A lysine stands out at one end of the site on this target, a STAS domain-containing protein from unclassified Neptuniibacter. It brings a positive charge to a mostly helical surface of leucines, glutamines and other small or polar residues. The binder is a nanobody, numbered sequentially rather than by an antibody scheme. All structures here are models, and every verdict on binding is a prediction from scoring them, not a measurement.

Target: MMDANSVLAMPEELSIANVTEWQQKLGNYLNSVDSVVLDGAQLSRVDTAALQLLTAFCLKAQNLQKSVEWKNPSDSLVKTACQLGLEKTLSLKND

Starting nanobody: EVQLVESGGGVVQPGGSLRLSCVASRIPLSSSFVAWYRQTPGNQRDWLATIFLLDFTMYADSVKGRFTVSRDNAKNTVYLQMNSLRPEDTALYYCRDLKDDYWGQGTLVTVSS

Folding the sequences together gives this model.
């Protein structure tokens, strides 16, 4: 039986406009779960600040030995991560 | 061939300071995210700090306030300034280029009296 809060739904936009809010949300989520699942179905707008926030989050999860998975990573997220060379760090690269 | 080379490790007393350097060849670190890690025997490498674009930096809680990462683009070098060192900071320290996933060979830091 899955906890209703085990998957974190990402917003339509993650950008400089809301990174402070989402830093808090991601931190609270990370502390509340044993493994991270991010749902990117709505996440259509990302910028460099968003990718930096997500990178720091994934690195922190790695230190806590918590896996990171994406459901429905959007084309926009994957494209932006690829442009910055961050696919592997963000768990967006199959291996 | 791309190389990352760490240096600046050594033996230091508790409370001391060291500055580590990570010098890159054949890639510009100014366009990459550069992270520092450390590893003790039998353990995974632990992330410590990353310097991002525009000198934005993030730190693991264990080193925040004691370690500072910085960059000198003219020398293609990233630094880790380590202050208030403790015996538990004893480790092999690596730099990593997150863009292309290159690692250095590591530089040893030993904190003991």
């Amino acid at each position: 039986m899955m906890d209703a809060n085990s998957v974190l739904a990402m917003p339509e936009e993650l950008s400089i406009a809301n990174v402070t809010e989402w830093q808090q949300k991601l931190g609270n989520y990370l502390n509340s779960v044993d493994s991270v699942v991010l749902d990117g179905a709505q996440l259509s707008r990302v910028d460099t600040a968003a990718l930096q926030l997500l990178t720091a989050f994934c690195l922190k999860a790695q230190n806590l030995q918590k896996s990171v998975e994406w459901k429905n990573p959007s084309d926009s997220l994957v494209k932006t991560a690829c442009q910055l060379g961050l696919e592997k760090t963000l768990s967006l690269k199959n291996d | 061939e791309v190389q990352l080379v760490e240096s600046g490790g050594g033996v230091v007393q508790p409370g001391g300071s060291l500055r580590l350097s990570c010098v890159a060849s054949r890639i510009p670190l100014s366009s990459s995210f550069v992270a520092w890690y450390r590893q003790t025997p039998g353990n995974q490498r632990d992330w410590l700090a990353t310097i991002f674009l525009l000198d934005f930096t993030m730190y693991a809680d264990s080193v925040k306030g004691r370690f500072t990462v910085s960059r000198d683009n003219a020398k293609n070098t990233v630094y880790l300034q380590m202050n208030s060192l403790r015996p538990e900071d004893t480790a092999l320290y690596y730099c990593r280029d997150l863009k292309d996933d290159y690692w250095g060979q590591g530089t040893l830091v030993t904190v003991s009296s």

The nanobody begins with Phe33 in CDR1 and Phe52 in CDR2 flanking the target's Gln52. Its framework Trp47 rests on target Leu59, and its CDR3 places both Arg96 and Asp101 near that lysine, Lys88. Each variant is compared with the baseline, the best design so far.

## Variant 1: CDR2 and CDR3

Together, F52L and D101S are predicted to diminish binding. Binder Phe52 lies against target Gln52 and Thr55, while Asp101 forms a salt bridge with Lys88. With both replaced, the model finds no reliable placement, and either loss could be responsible.

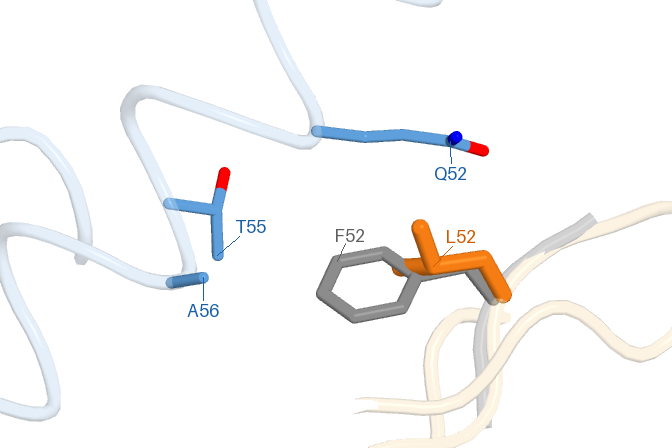
F52L laid onto the earlier pose near Gln52, Thr55 and Ala56, with the old side chain gray, the new one orange and target residues blue. In every panel, a dashed line is a polar contact in that particular model; the text follows the consensus of the predictions, so the two can differ.

## Variant 2: Leucine at 52

F52L alone is inferior by the score. The pose is uncertain even with Asp101 retained. A shorter, branched leucine may fail to cover Gln52 and Thr55 as the ring does.

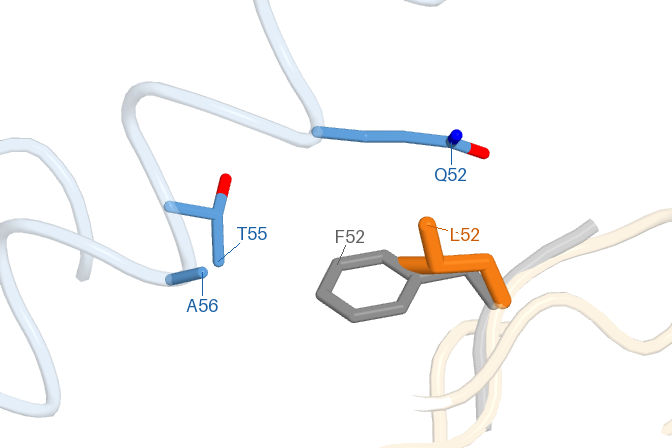
F52L on the earlier pose, beside target Gln52, Thr55 and Ala56.

## Variant 3: A hydroxyl and a charge reversal

For F52Y with D101K, the predicted effect is negative. Tyrosine adds a polar tip to the ring that meets Gln52 and Thr55, and lysine replaces Lys88's partner with a like charge. Either could hurt, but no dependable pose emerges to tell them apart.

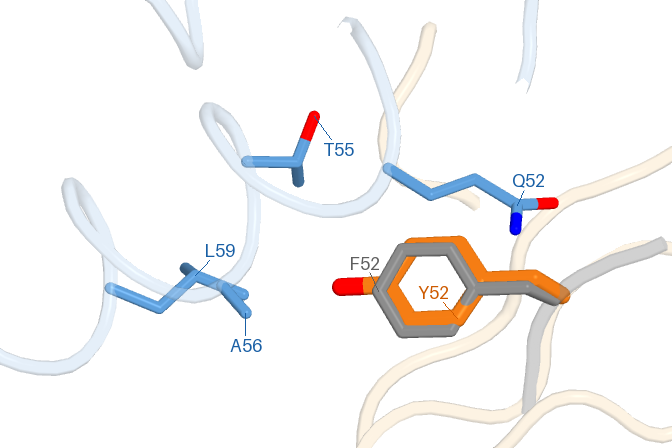
F52Y on the earlier pose, near target Gln52, Thr55 and Leu59.

## Variant 4: Histidine in CDR1

F33H is predicted to boost binding greatly. Phenylalanine touches target Gln52 and Leu86. Histidine keeps the Leu86 contact and adds a hydrogen bond to the backbone of Leu84, so a compact ring with a polar nitrogen appears well suited here. This becomes the baseline.

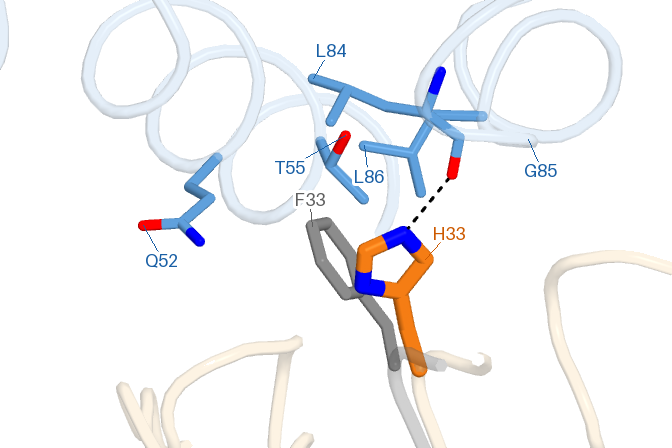
F33H among target Gln52, Thr55, Leu84, Gly85 and Leu86.

## Variant 5: Tyrosine and glycine

The score rates H33Y with D101G as inferior. Tyr33 preserves the Leu84 hydrogen bond and sits against both Leu84 and Leu86, but Gly101 gives up the contact and salt bridge with Lys88. That loss is a plausible cause, although the substitutions are not separated.

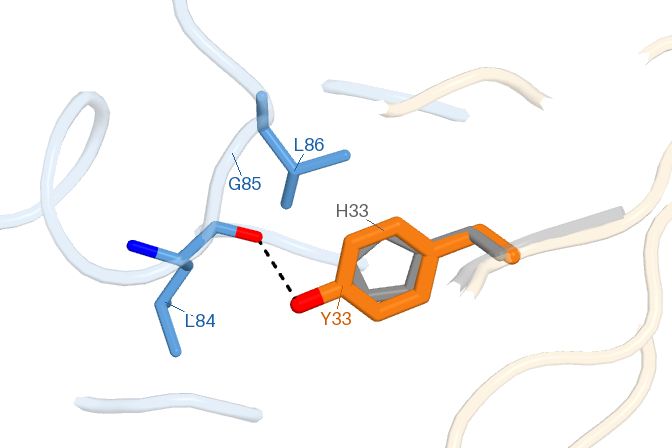
H33Y beside target Leu84, Gly85 and Leu86.

## Variant 6: Positions 33 and 52

H33W with F52S has a strongly negative predicted effect. Trp33 spreads over Gln52, Thr55 and Leu86 but lacks the Leu84 hydrogen bond, and little Ser52 only grazes target Gln52. Binder Met58 also reaches Gln52, yet the redistributed bulk apparently cannot replace what is lost.

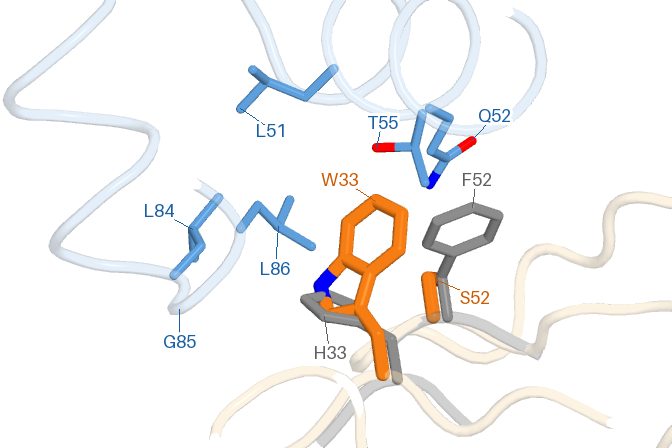
H33W and F52S near target Gln52, Thr55, Leu84 and Leu86.

## Variant 7: Methionine and arginine

Combining F52M with K99R is predicted to boost binding. Met52 keeps Gln52 and Thr55 and extends to Leu86, perhaps because an unbranched chain can bend between them. In CDR3, Lys99 only brushes Gly85, whereas Arg99 lies against it and hydrogen bonds to the Leu84 backbone.

Elsewhere, binder Tyr37 gains a hydrogen bond to Gln62, Met58 meets Thr55, and Trp47 loses touch with Lys60. Both substitutions enter the baseline, with the credit shared.

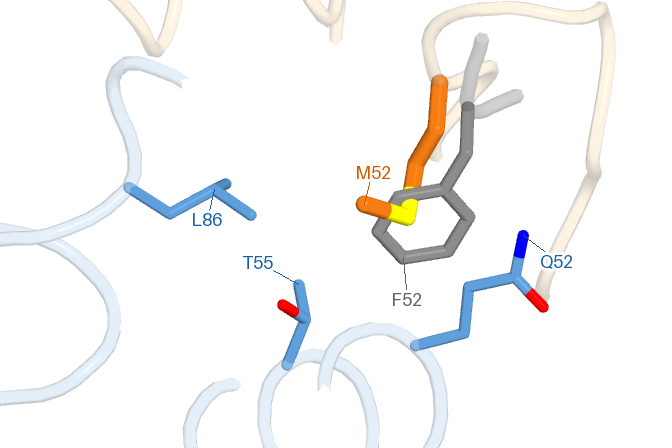
F52M with target Gln52, Thr55 and Leu86.

## Variant 8: Two aliphatic residues

H33I plus F56L is inferior by the score. The nanobody adopts a different pose, with Ile33 on Gln52 and Thr55, away from Leu84 and Leu86. CDR2 position 56 moves from Gln52 to target Val19 and Gln23. Isoleucine's side chain cannot hydrogen bond, which may release an anchor.

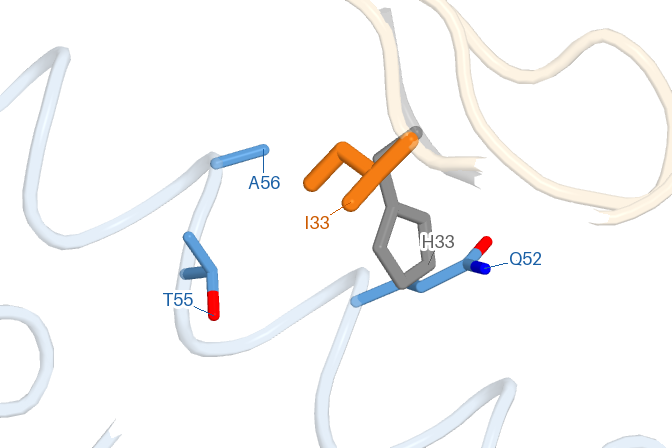
H33I near target Gln52, Thr55 and Ala56, with the old binder laid onto the new pose.

## Variant 9: Arginine at 56

F56R is predicted to diminish binding sharply. Arginine still contacts Gln52, but the pose shifts: binder Arg99 loses its Leu84 hydrogen bond and Arg96 leaves the vicinity of Lys88. A long, positive side chain here seems to unsettle distant parts of the interface.

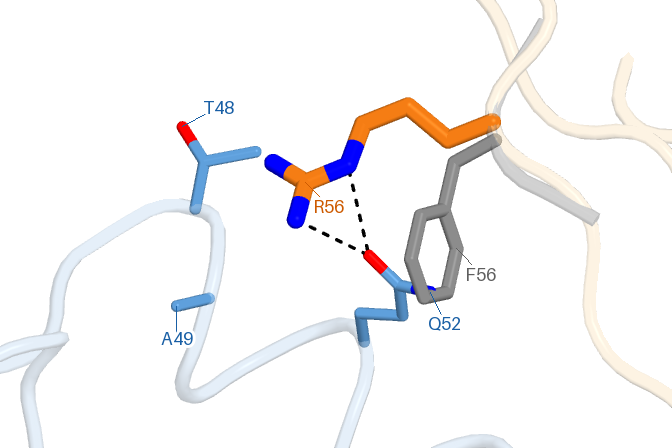
F56R beside target Thr48, Ala49 and Gln52.

## Variant 10: Serine and aspartate

With F56S and R96D, the predicted effect is strongly negative. Ser56 hydrogen bonds to Gln52, and Met58 gains contact there too. Asp96 removes a like charge near Lys88 but finds no lasting partner. Meanwhile, Arg99's bond to Leu84 and Asp101's packing against Lys88 disappear, so relieving an apparent repulsion is no guarantee of progress.

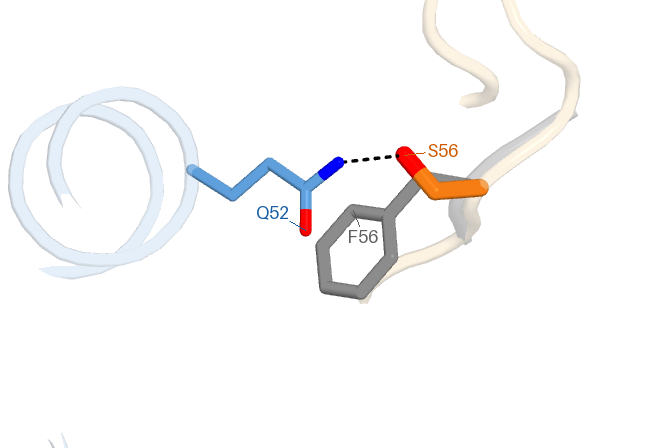
F56S next to target Gln52.

## Variant 11: Positions 56 and 58

F56E with M58L is superior by the score. Within CDR2, Glu56 contacts Gln52 just as phenylalanine does, and Leu58 takes over methionine's place on Thr55 and Ala56. The unchanged partners do not explain the gain. Leucine may fit more snugly, or glutamate may suit the polar surroundings. Both are carried forward.

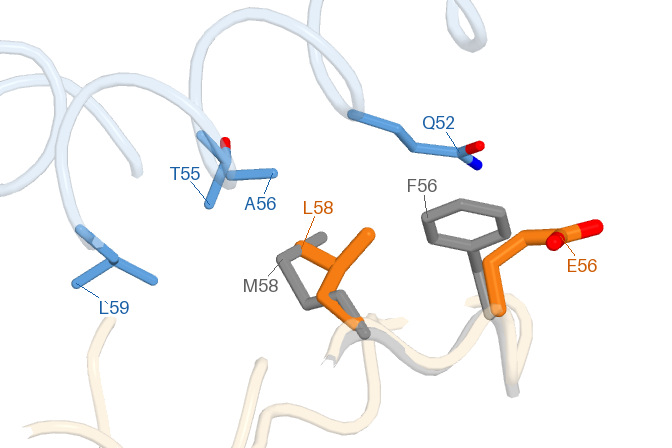
M58L and F56E near target Gln52, Thr55, Ala56 and Leu59.

## Variant 12: Two phenylalanines

Y59F and L98F together are predicted to diminish binding substantially. Removing the hydroxyl from CDR2 Tyr59 ends its faint contact with target Lys60. In CDR3, Leu98 skims Gly85 and Thr89, while Phe98 presses against target Leu59 and Thr89. The added packing brings no net benefit, and the contacts leave the reason unclear.

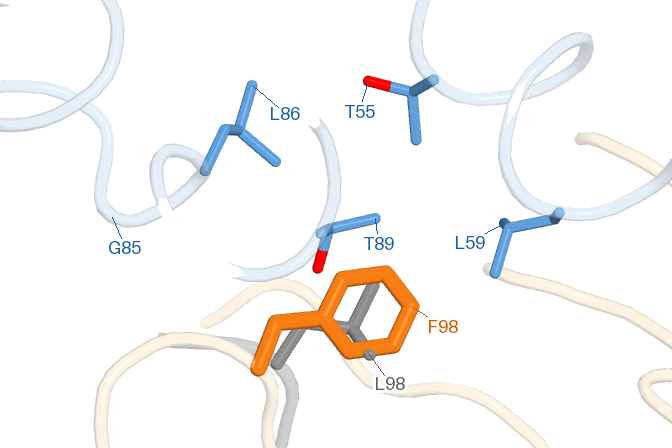
L98F among target Thr55, Leu59, Gly85, Leu86 and Thr89.

## Variant 13: Tyrosine at 99

The predicted effect of R99Y is negative. In the current baseline, Arg99 rests on Gly85, its Leu84 hydrogen bond no longer evident. Tyrosine touches both residues, yet this stretch of target backbone may prefer a flexible, positive side chain.

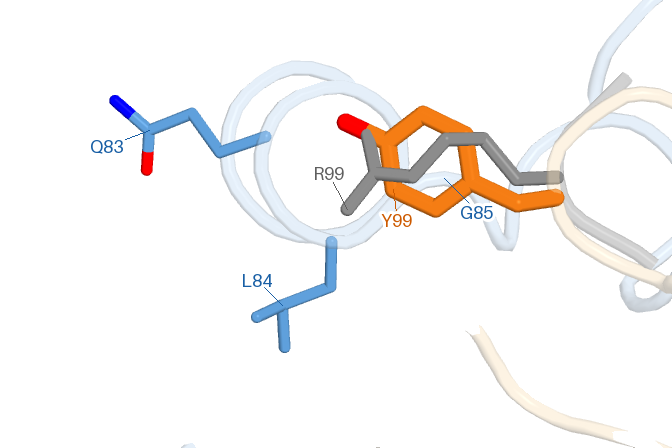
R99Y beside target Gln83, Leu84 and Gly85.

## Variant 14: Leucine at 99

R99L is far inferior by the score. Arginine's contact with Gly85 gives way to a complex that cannot be modeled with confidence. Leucine lacks both reach and a polar tip, and tyrosine's milder penalty suggests that these matter.

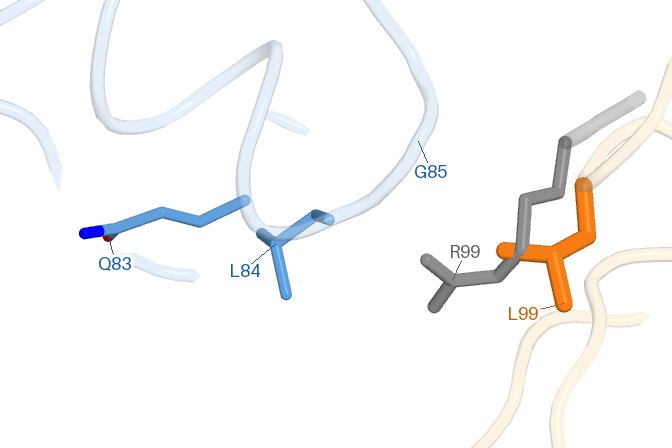
R99L on the earlier pose, near target Gln83, Leu84 and Gly85.

## Variant 15: Tyrosine at 101

D101Y is predicted to diminish binding markedly. Asp101 now makes only glancing contact with Lys88, and tyrosine makes no consistent contact at all. The pose shifts, breaking the bond between binder Tyr37 and target Gln62. Aspartate may do more than its direct contacts imply.

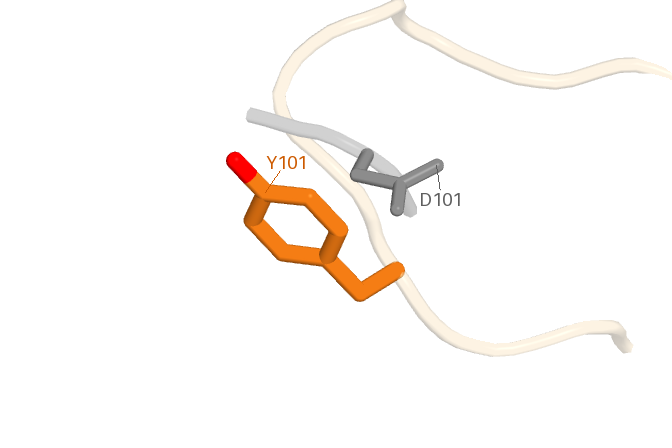
D101Y with the old binder laid onto the new pose and no target residue close enough to draw.

## Variant 16: Leucine at 101

D101L also has a strongly negative predicted effect. The light touch on Lys88 is replaced by an unresolved pose. Leucine is close to aspartate in size, so the missing charge may matter, whether for facing Lys88 or for shaping CDR3.

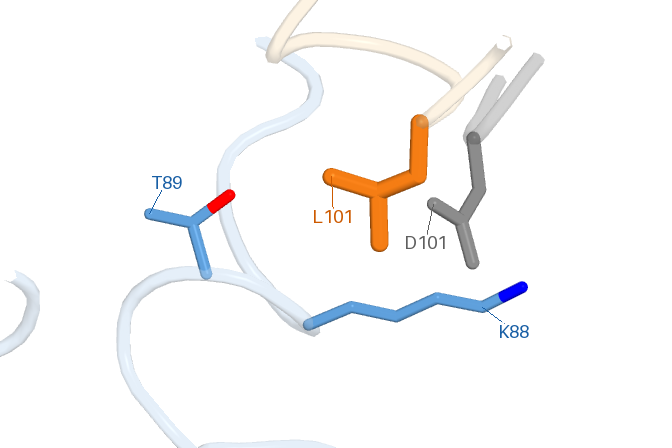
D101L near target Lys88 and Thr89.

## Variant 17: Valine and asparagine

By the score, L58V with R96N is much inferior. The shorter Val58 keeps Ala56 but no longer reaches Thr55, and Asn96 drops arginine's slight contact with Gln62. Framework Gln44 also loses a hydrogen bond to the Asn63 backbone. Shortening both side chains seems to loosen the fit.

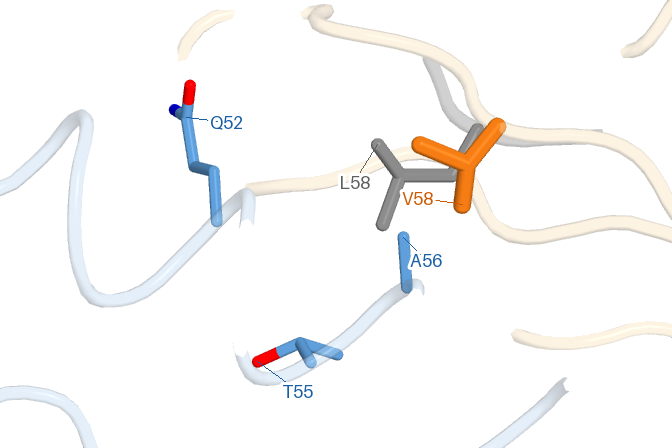
L58V beside target Gln52, Thr55 and Ala56.

## Variant 18: Neighbors in CDR2

M52T with L53I is predicted to diminish binding severely. Met52 spans Gln52, Thr55 and Leu86, while Leu53 just brushes Leu84. No trustworthy pose remains after the change. Threonine is probably too short for that span, though isoleucine may contribute.

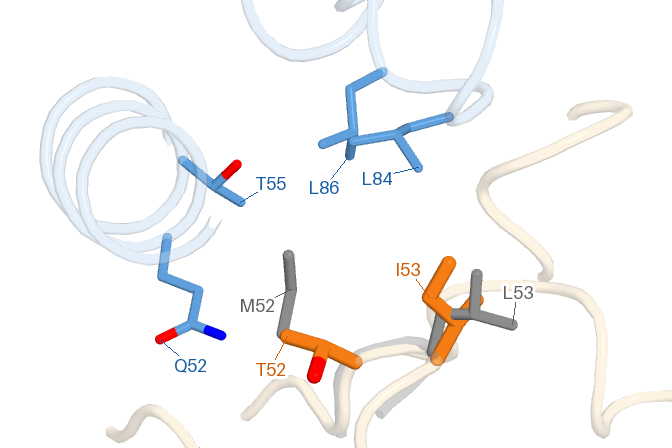
M52T and L53I on the earlier pose, near target Gln52, Thr55, Leu84 and Leu86.

## Variant 19: Lysine and methionine

For H33K with L53M, the predicted effect is heavily negative, and the model cannot settle on a placement. Lysine can donate hydrogen bonds, but may not reproduce the way histidine's ring meets Leu86 while bonding to Leu84. The part played by Met53, replacing a marginal Leu84 contact, is unknown.

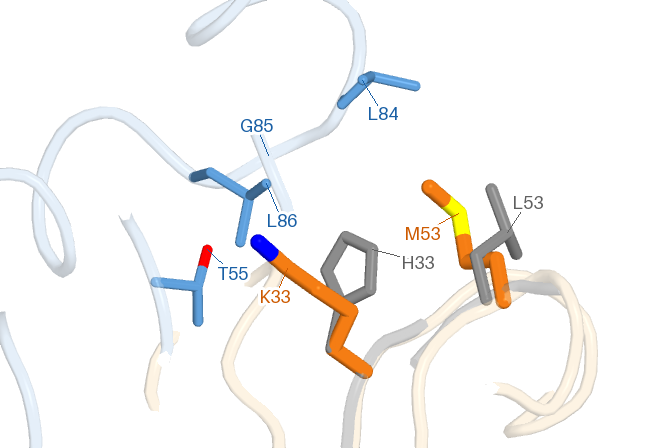
H33K and L53M on the earlier pose, near target Thr55, Leu84, Gly85 and Leu86.

## What the target wants

The best design is variant 11, carrying F33H, F52M, F56E, M58L and K99R. It is far superior to the start by the score, and its modeled interface is confident.

Final nanobody: EVQLVESGGGVVQPGGSLRLSCVASRIPLSSSHVAWYRQTPGNQRDWLATIMLLDETLYADSVKGRFTVSRDNAKNTVYLQMNSLRPEDTALYYCRDLRDDYWGQGTLVTVSS

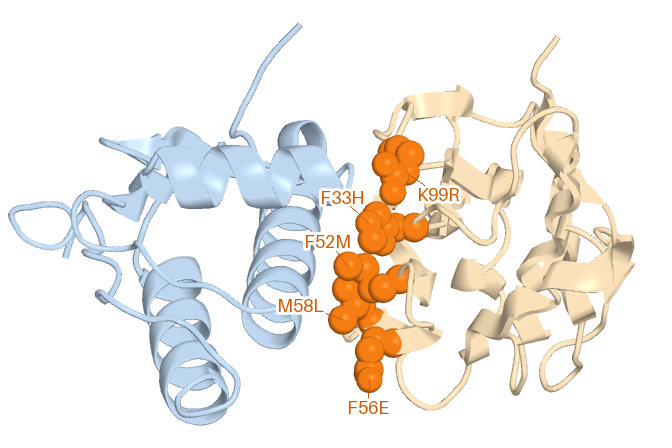
The final complex, with the target pale blue, the binder pale orange and side chains that differ from the start as orange spheres.

The predictions favor a compact, hydrogen-bonding ring at binder position 33, meeting the target's Leu84 backbone and Leu86. His33 is the only gain traced to a single substitution. They also favor a long, flexible hydrophobe at 52 spanning Gln52, Thr55 and Leu86, glutamate at 56 beside Gln52, leucine at 58 across Thr55 and Ala56, and arginine at 99 over Gly85.

The framework carries the rest of the modeled interface: Trp47 meets Leu59 and Asn63, Tyr37 hydrogen bonds to Gln62, and Gln44 bonds to the backbone of Gln62 and Asn63 while touching Gln65. These positions are untested, but their contacts look worth preserving.

The predictions argue against shorter or branched residues at 52, arginine at 56, and tyrosine or leucine at 99. They favor leaving Asp101 in place, since every variant that replaces it scores lower. Above all, they discourage adding bulk merely to touch more of this target.